# Substitutions in an antibody Fv directed at human COQ4

The target is human ubiquinone biosynthesis protein COQ4 homolog, mitochondrial (COQ4).

Target sequence: SDGAGPLYSHHLPTSPLQKGLLAAGSAAMALYNPYRHDMVAVLGETTGHRTLKVLRDQMRRDPEGAQILQERPRISTSTLDLGKLQSLPEGSLGREYLRFLDVNRVSPDTRAPTRFVDDEELAYVIQRYREVHDMLHTLLGMPTNILGEIVVKWFEAVQTGLPMCILGAFFGPIRLGAQSLQVLVSELIPWAVQNGRRAPCVLNLYYERRWEQSLRALREELGITAPPMHVQGLA

Starting heavy and light variable domains, each numbered sequentially: VH: QVQLVQSGAEVKKPGASVKVSCKASGYTFTDYYMHWVRQAPGQGLEWMGFINPNTGGTKYAQNFQDRVTMTRDTSISTAYMELSRLRSDDTAVYYCAREGKTNTFWGYFDYWGQGTTVTVSS VL: DIVMSQSPSSLSASVGDRVTITCKSSQSVLHSRNNKNYLAWYQQKPGKSPKLLIYWASTRESGVPDRFSGSGSGTDFTLTISSLQPEDFATYYCQQHYSFYTFGQGTKLEIK

Folding the sequences together gives this model.
């Protein structure tokens, strides 16, 4: 590093060797404990450069995706009006997202800031992906238990190609019991892959402008089908 | 009833700044983007930029990028457009316009303010 | 950036005439995901603010008479007034919102 000021808030410049060491270490830690979200974040940031460029370029070609890149919206407790979301009709995207947060006891503020991406625009892309991850749970109808996360990772791997998603999709199942593994392989993975290939890139959706949209109508727009079963009780 | 009421006409000298206001009523101000569009005498419509009143985020047309500032005050449901370093070719009617939305998309201007005439002359 | 070109620049017509105004964009404004053309038409009378007539190239805004219709796709669009009325003499603008927001230069419709 030449000691120049940061490219963006929280940026930590690293050499290619440092990136390699961070990638290897974070991959090992994330495989050992998939709930180390900090290690998954480091892995994504140090290994995703080429894939992030592909994602950014396709976002630029989509009118909604281009708006996202230009306006740089954020999803956090400081940017969300939870009272407004609560006031929306049942079945709207915003109301169902709020229900997802409440039922699964998660917060949009659980995402670490991006540190190791050496391009300001690509740093936004990976940050955006992390922030919309819970929206993908809502779209796909998947809980945050181990099985639900793996199903979402298969969808994300097909959609994005990010190395961290591929790693999570292939190695996450190690922690599943036999029944959950059988259902995953026979039912859920085929469903996730089919929907991931059929749907347009979900990073091109400006969710913050779509809170009032019916979730059913949005799924129809994207070509996303209902999951083959409820996942909540299987993990 | 949706209404956008703009501030009165202004006469300015070259090099000065002008700040035009647009007070919204009849709808939830923070739910709809507000745009500014100008029209020089005898000319067509020229998009200047927008503000997201919920976040304060803005985007400006390239021609105005370094001279325009758009702000809002959500407590009084009012949007502002300030244009600095005025030139005689900035003489125009300036409109605020609400970006409408449907159940599936947005991008058109469904309600417009009455316009504010800004004259720049020495 | 997408340039919008209207023709004609002005037009003289009589009450009862069928009038056609065209608008061409330098790039397609058809969004493949939802199959909608991101194009709107506005009417502006002298001394007044513009008024939205048509969005998505062909959908009439609420309260707009049936005589106004829009057609076209991709780069070529048409506004048609099927039987011209006295209140229709105005300037008409097309506007794209596929990439930013740009307007055509306008078509002035005058009484013959």
């Amino acid at each position: 590093s030449d000691g120049a000021g940061p490219l963006y808030s929280h940026h930590l410049p690293t050499s290619p060797l440092q990136k390699g060491l961070l990638a290897a270490g974070s991959a090992a830690m994330a495989l050992y404990n998939p709930y180390r979200h900090d290690m998954v974040a480091v892995l994504g940031e140090t290994t995703g450069h080429r894939t992030l460029k592909v994602l950014r370029d396709q976002m630029r070609r989509d009118p909604e995706g281009a708006q996202i890149l230009q306006e740089r919206p954020r999803i956090s407790t400081s940017t969300l009006d939870l009272g407004k979301l609560q006031s929306l009709p049942e079945g709207s995207l915003g109301r169902e997202y709020l229900r997802f947060l409440d039922v699964n006891r998660v917060s949009p503020d659980t995402r670490a800031p991006t540190r190791f991406v050496d391009d300001e625009e690509l740093a936004y892309v990976i940050q955006r992906y992390r922030e919309v991850h819970d929206m993908l749970h809502t779209l796909l109808g998947m809980p945050t238990n181990i099985l639900g996360e793996i199903v979402v990772k298969w969808f994300e791997a097909v959609q994005t190609g990010l190395p961290m998603c591929i790693l999570g999709a292939f190695f996450g199942p190690i922690r599943l019991g036999a029944q959950s593994l059988q259902v995953l392989v026979s039912e859920l993975i085929p469903w996730a892959v089919q929907n991931g290939r059929r749907a347009p890139c979900v990073l091109n959706l400006y969710y913050e402008r779509r809170w009032e949209q019916s979730l059913r109508a949005l799924r129809e727009e994207l070509g996303i089908t209902a999951p083959p079963m409820h996942v909540q009780g299987l993990a | 009833q949706v209404q956008l009421v703009q501030s009165g006409a202004e006469v300015k000298k070259p090099g000065a700044s002008v700040k035009v206001s647009c007070k919204a009523s009849g709808y939830t101000f923070t739910d709809y983007y507000m745009h500014w569009v100008r029209q020089a005498p005898g000319q067509g419509l020229e998009w200047m930029g927008f503000i997201n009143p919920n976040t304060g985020g803005t985007k400006y047309a390239q021609n105005f990028q370094d001279r325009v500032t758009m702000t809002r005050d959500t407590s009084i449901s009012t949007a502002y457009m300030e244009l600095s370093r005025l030139r005689s070719d900035d003489t125009a009617v300036y409109y605020c316009a609400r970006e409408g939305k449907t159940n599936t998309f947005w991008g058109y201007f469904d309600y417009w303010g009455q316009g504010t005439t800004v004259t720049v002359s020495s | 950036d997408i340039v919008m070109s209207q023709s004609p620049s002005s037009l003289s017509a009589s009450v009862g005439d069928r009038v056609t105004i065209t608008c061409k964009s330098s790039q397609s404004v058809l969004h493949s995901r939802n199959n909608k053309n991101y194009l709107a038409w506005y009417q502006q009378k002298p001394g007044k603010s513009p008024k939205l007539l048509i969005y998505w190239a062909s959908t009439r805004e609420s309260g707009v008479p049936d005589r106004f219709s829009g057609s076209g796709s991709g780069t070529d669009f048409t506004l048609t007034i099927s039987s011209l009325q006295p209140e229709d003499f105005a300037t008409y603008y097309c506007q794209q919102h596929y990439s930013f927001y740009t307007f055509g230069q306008g078509t002035k419709l005058e009484i013959k």

All structures and effects described here are computed predictions, and no binding has been measured.

## Mutant 1: light p.Tyr98Phe

The starting design is the first baseline. Its light Tyr98, in CDR-L3, rests against target Pro63. With p.Tyr98Phe, affinity for the target is predicted to decrease, and the baseline stands.

The mutant cannot be placed reliably on the target. Only a hydroxyl is removed, and the contacts do not explain why it matters.

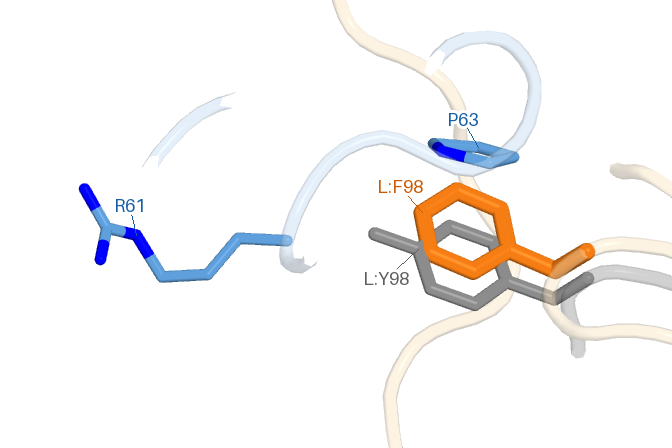
Light p.Tyr98Phe, with the old side chain in gray, the new one in orange, and target Arg61 and Pro63 in blue. Throughout, dashed lines are the polar contacts of just the one model drawn; some don't hold up in repeat predictions, and the text doesn't count them.

## Mutant 2: light p.His31Gly

Light His31, in CDR-L1, hydrogen-bonds to target Asp62 and lies against Pro63, where a loop meets a helix. The substitution p.His31Gly is computed to be unfavorable for binding and is dropped.

No dependable binding geometry emerges. Glycine has no side chain to make either contact, and it may also loosen the antibody loop.

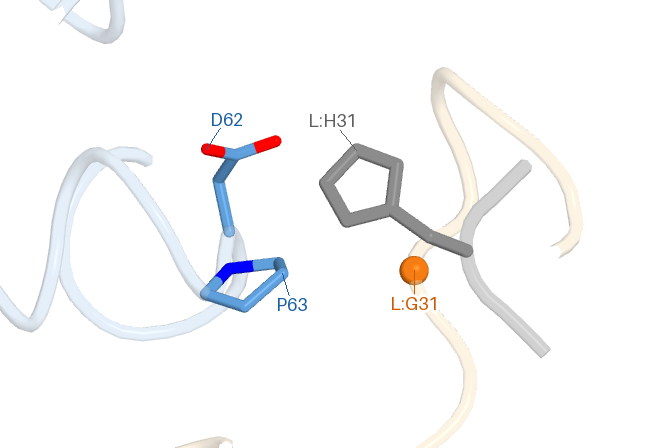
Light p.His31Gly with target Asp62 and Pro63.

## Mutant 3: light p.His31Phe

Here light His31, the partner of target Asp62 and Pro63, gives way to a nonpolar ring. The predicted effect of p.His31Phe is to leave binding about as it is, so histidine stays.

Phenylalanine touches both target residues but makes no hydrogen bond. The antibody shifts, and heavy Trp106 loses contact with target Glu64 and Tyr206, along with its hydrogen bond to Gln67. Broader ring contact may offset these losses.

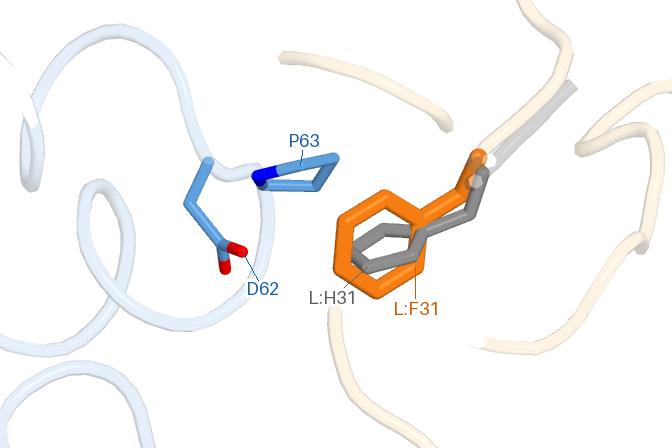
Light p.His31Phe with target Asp62 and Pro63.

## Mutant 4: light p.His31Tyr

Light His31, with its hydrogen bond to target Asp62 and contact with Pro63, now becomes tyrosine. The p.His31Tyr substitution boosts predicted affinity and enters the baseline.

Tyrosine lies against both residues and also hydrogen-bonds to target Asp62. Comparison with glycine and phenylalanine suggests that this site rewards a broad ring and a polar donor together.

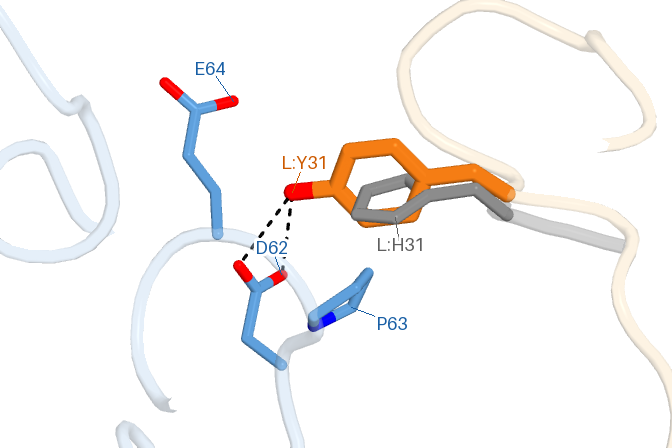
Light p.His31Tyr with target Asp62, Pro63 and Glu64.

## Mutant 5: heavy p.Phe50Arg

Heavy Phe50, in CDR-H2, leans on Glu71 in a target helix. The p.Phe50Arg mutant's engagement with the target is expected to fade sharply, and the baseline is retained.

The prediction yields no trustworthy complex. Although arginine could in principle pair with glutamate, a long, flexible, charged side chain probably fits poorly in the space the ring occupies.

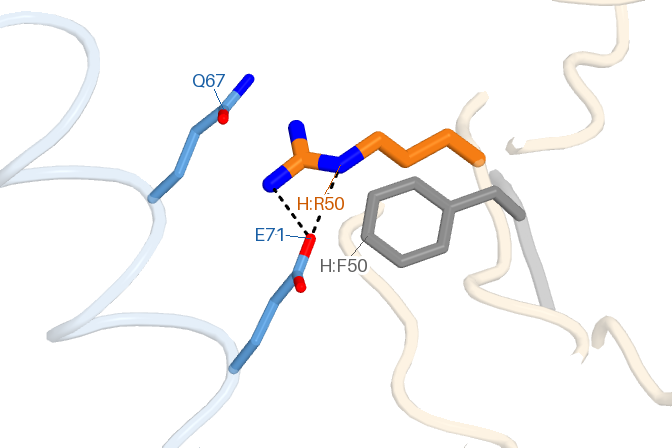
Heavy p.Phe50Arg with target Gln67 and Glu71.

## Mutant 6: heavy p.Asn52Asp

Heavy Asn52, also in CDR-H2, has no consistent target contact in this baseline. Carrying p.Asn52Asp, the antibody forms a modelled interaction far weaker than the baseline's, so the substitution is set aside.

The mutant's position on the target is uncertain. Aspartate keeps roughly the shape of asparagine but adds a negative charge, so repulsion from target Glu71, which this loop faces, is a possible cause.

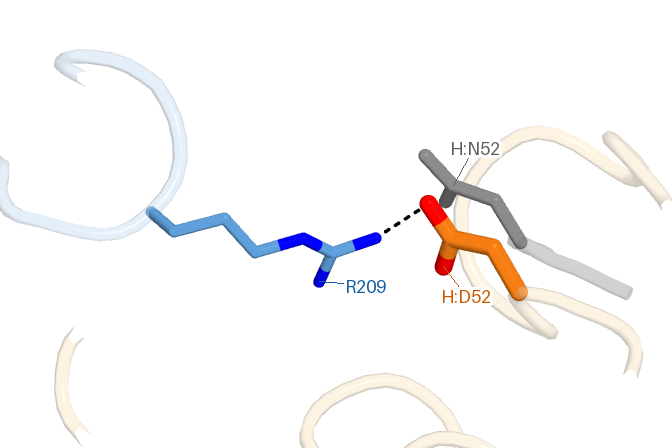
Heavy p.Asn52Asp with target Arg209.

## Mutant 7: light p.Phe100Trp

Light Phe100, in CDR-L3, sits against target Gln70. With p.Phe100Trp, affinity is predicted to increase greatly, and this mutant becomes the baseline.

The larger indole spans Ala66, Gln67 and Gln70 along the target helix. Hydrogen bonds also appear from heavy Asn52 to target Glu71 and from the heavy Thr58 backbone to target Gln70. Wider coverage of the helix plausibly helps seat the neighboring heavy-chain loop as well.

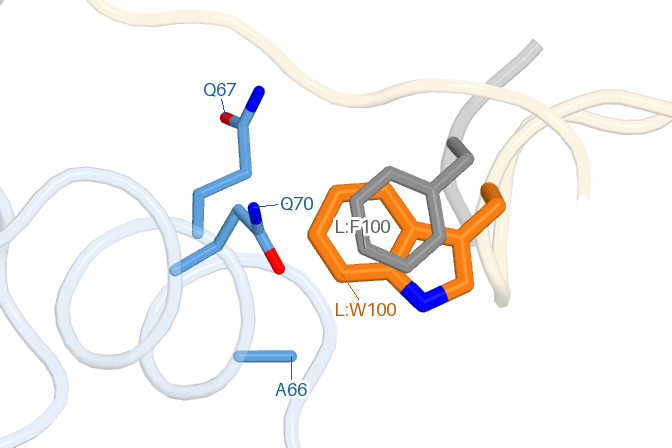
Light p.Phe100Trp with target Ala66, Gln67 and Gln70.

## Mutant 8: heavy p.Tyr33Ile/p.Phe105Gln

Heavy Tyr33, in CDR-H1, hydrogen-bonds to target Glu71 and Tyr206 and presses against Glu71 and Arg209. Heavy Phe105, in CDR-H3, has no regular partner on the target. The pair p.Tyr33Ile/p.Phe105Gln is computed to be highly unfavorable for binding and is not kept.

No reliable arrangement of the complex results. Loss of the tyrosine, which links two stretches of the target, is the likelier cause, but neither substitution is tested alone.

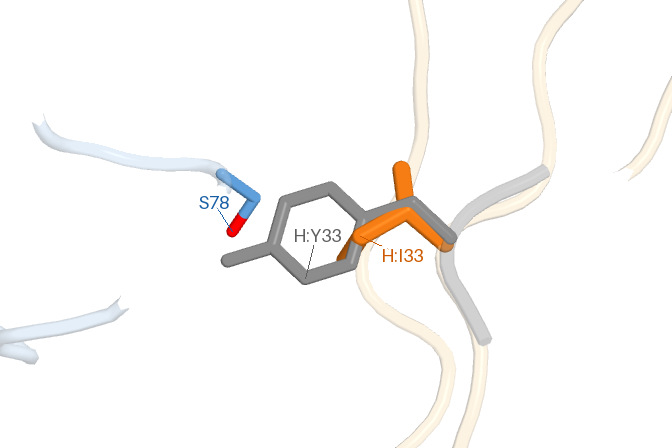
Heavy p.Tyr33Ile, with the old binder laid onto the new pose and target Ser78 drawn.

## Mutant 9: heavy p.Lys101His

Heavy Lys101, in CDR-H3, forms a salt bridge with Glu212 in a target loop. The predicted effect of p.Lys101His is to weaken binding, so lysine stays.

Histidine instead hydrogen-bonds to the backbone of target Arg209, while light Arg33 gains a salt bridge to target Asp62. These apparently do not repay the lost ion pair, which the shorter, mostly neutral histidine is ill suited to supply.

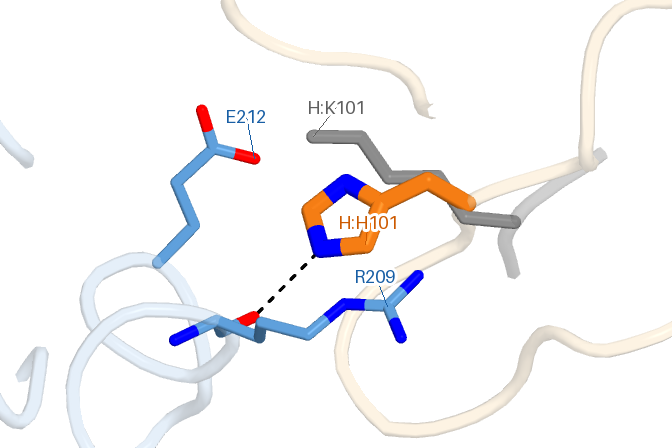
Heavy p.Lys101His with target Arg209 and Glu212.

## Mutant 10: heavy p.Asn52Arg/p.Lys101Arg

In the baseline, heavy Asn52 hydrogen-bonds to target Glu71, and heavy Lys101 pairs with target Glu212. The p.Asn52Arg/p.Lys101Arg combination compromises predicted affinity and is discarded.

Each arginine forms a salt bridge with the corresponding glutamate. Heavy Arg101 also bonds to the backbone of target Arg209, close to that residue's positive charge. Meanwhile heavy Asp31 loses its salt bridge to target Lys84, heavy Tyr33 its hydrogen bond to target Tyr206, and heavy Phe50 its contact with target Glu71. Bulk and repulsion may outweigh the added pairing, though each arginine's share is unknown.

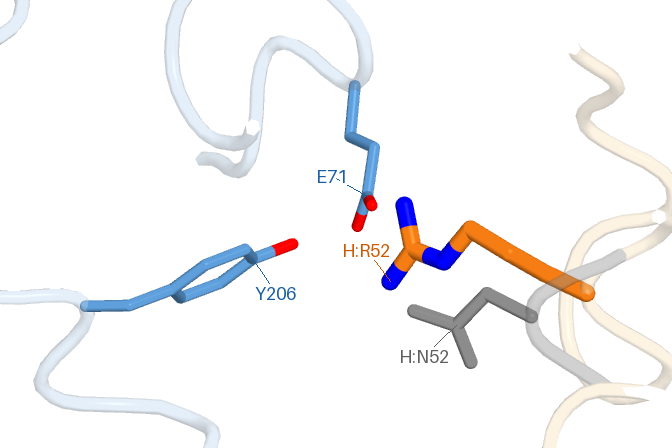
Heavy p.Asn52Arg with target Glu71 and Tyr206.

## Mutant 11: heavy p.Phe50Tyr/p.Phe105Tyr

Heavy Phe50 touches target Glu71, whereas heavy Phe105 makes no persistent target contact. The p.Phe50Tyr/p.Phe105Tyr mutant's engagement with the target is expected to intensify, and both substitutions join the baseline.

Heavy Tyr50 lies against target Glu71 and hydrogen-bonds to it, and heavy Tyr105 does the same with target Glu221. Heavy Thr104 gains contact with target Glu212 and a hydrogen bond to Gln213, and heavy Trp106 meets target Tyr206. Offering hydroxyls to carboxylates while preserving the rings probably explains the gain, which cannot be assigned to either substitution alone.

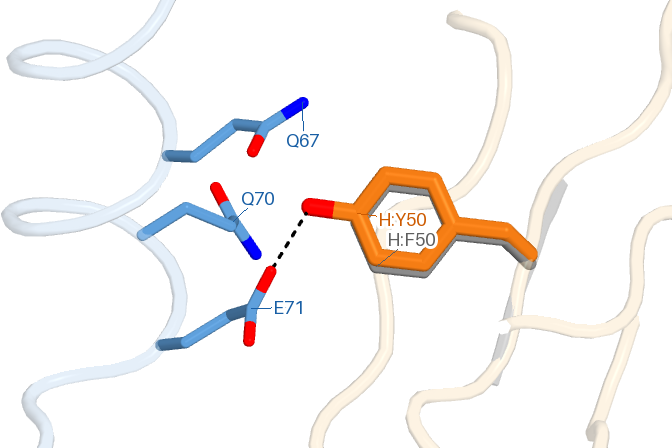
Heavy p.Phe50Tyr with target Gln67, Gln70 and Glu71.

## Mutant 12: heavy p.Tyr50His

Heavy Tyr50 meets target Glu71 through both ring contact and a hydrogen bond. Carrying p.Tyr50His, the antibody forms a modelled interaction weaker than the baseline's, and tyrosine is retained.

Histidine keeps the hydrogen bond but not the close packing. Heavy Asn52 also loses its bond to target Glu71, and light Tyr38 parts from target Pro63. As with arginine here, polarity seems no replacement for a six-membered ring.

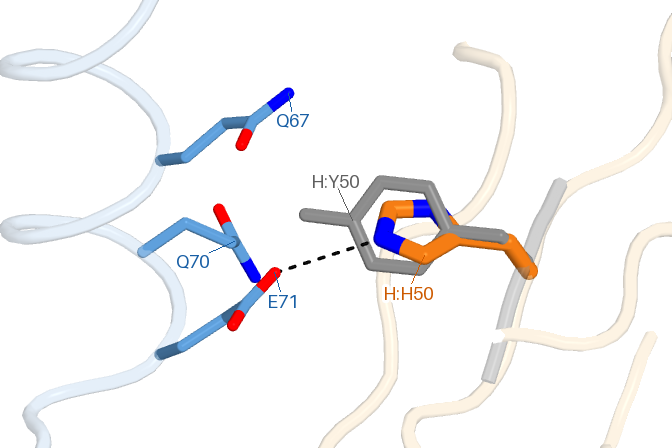
Heavy p.Tyr50His with target Gln67, Gln70 and Glu71.

## Mutant 13: heavy p.Trp106Gln

Heavy Trp106, in CDR-H3, nestles among target Glu64, Tyr206, Arg209 and Arg210 and hydrogen-bonds to Gln67. With p.Trp106Gln, affinity is predicted to decrease, leaving the baseline unchanged.

Glutamine finds no stable partner. Heavy Lys101 trades its salt bridge to target Glu212 for contact with the like-charged Arg209, and heavy Asp31 ends up near target Glu212. Heavy Tyr33 loses its bond to target Tyr206, and heavy Thr104 its packing against target Arg210. The indole probably both fills this site and keeps its neighbors aligned.

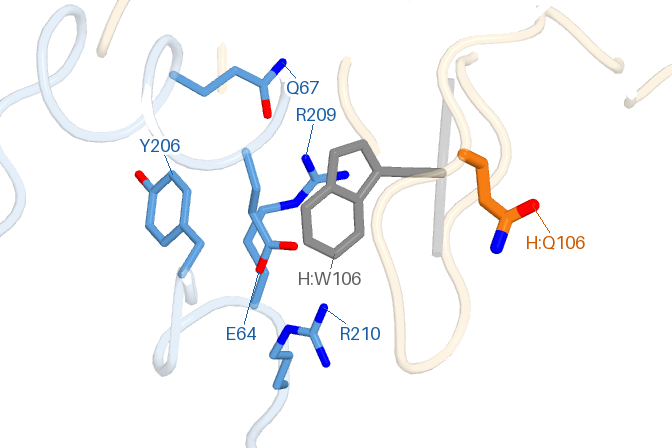
Heavy p.Trp106Gln with target Glu64, Gln67, Tyr206, Arg209 and Arg210.

## Mutant 14: heavy p.Lys59Ser

Heavy Lys59, in CDR-H2, lies alongside target Gln70. The p.Lys59Ser substitution leaves predicted affinity about the same and is not carried forward.

Serine still touches target Gln70, suggesting that neither length nor charge is essential here. Hydrogen bonds from heavy Asn52 to target Glu71 and from heavy Thr104 to target Gln213 disappear at no evident cost.

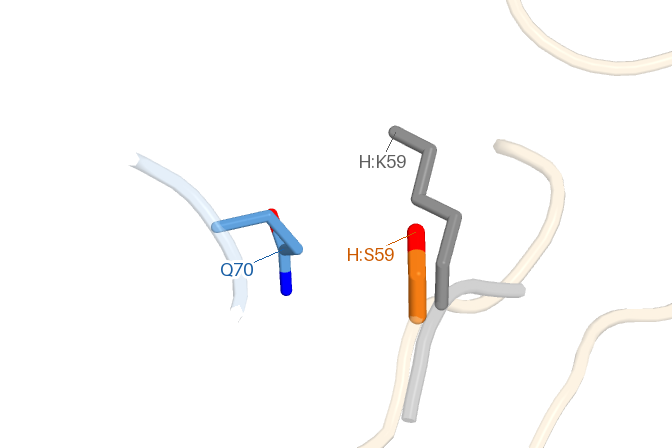
Heavy p.Lys59Ser with target Gln70.

## Light p.His31Tyr/p.Phe100Trp with heavy p.Phe50Tyr/p.Phe105Tyr

Mutant 11, which carries these substitutions, is the best design overall and is predicted to bind far better than the start.

Final sequences: VH: QVQLVQSGAEVKKPGASVKVSCKASGYTFTDYYMHWVRQAPGQGLEWMGYINPNTGGTKYAQNFQDRVTMTRDTSISTAYMELSRLRSDDTAVYYCAREGKTNTYWGYFDYWGQGTTVTVSS VL: DIVMSQSPSSLSASVGDRVTITCKSSQSVLYSRNNKNYLAWYQQKPGKSPKLLIYWASTRESGVPDRFSGSGSGTDFTLTISSLQPEDFATYYCQQHYSWYTFGQGTKLEIK

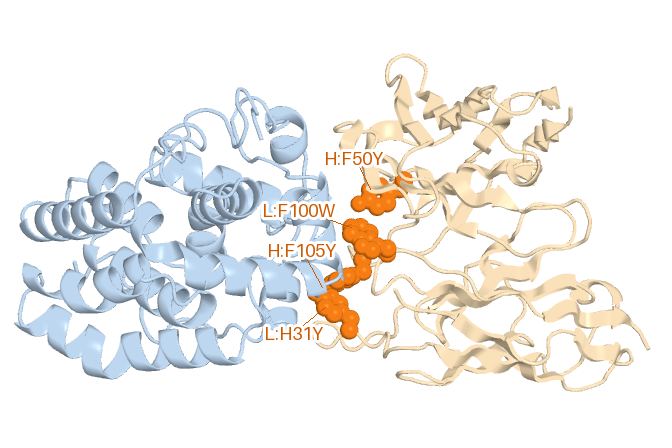
The whole final complex, with the target in pale blue, the antibody in pale orange, and side chains that differ from the start as orange spheres.

The predictions favor large aromatic side chains across this face of COQ4. Tryptophan suits light 100, against the helix bearing target Ala66, Gln67 and Gln70, and heavy 106, between that stretch and target Tyr206, Arg209 and Arg210. Beside target carboxylates they favor tyrosine: light 31 at Asp62, heavy 33 and 50 at Glu71, and heavy 105 at Glu221, although heavy 33 and 105 are varied only alongside other changes. They also favor keeping light Tyr98, a neutral asparagine at heavy 52, and lysine at heavy 101 opposite target Glu212. Heavy 59 accepts either lysine or serine.

The predictions disfavor shrinking or removing the contact rings, placing an acid at heavy 52, and introducing arginine merely because a target glutamate lies nearby.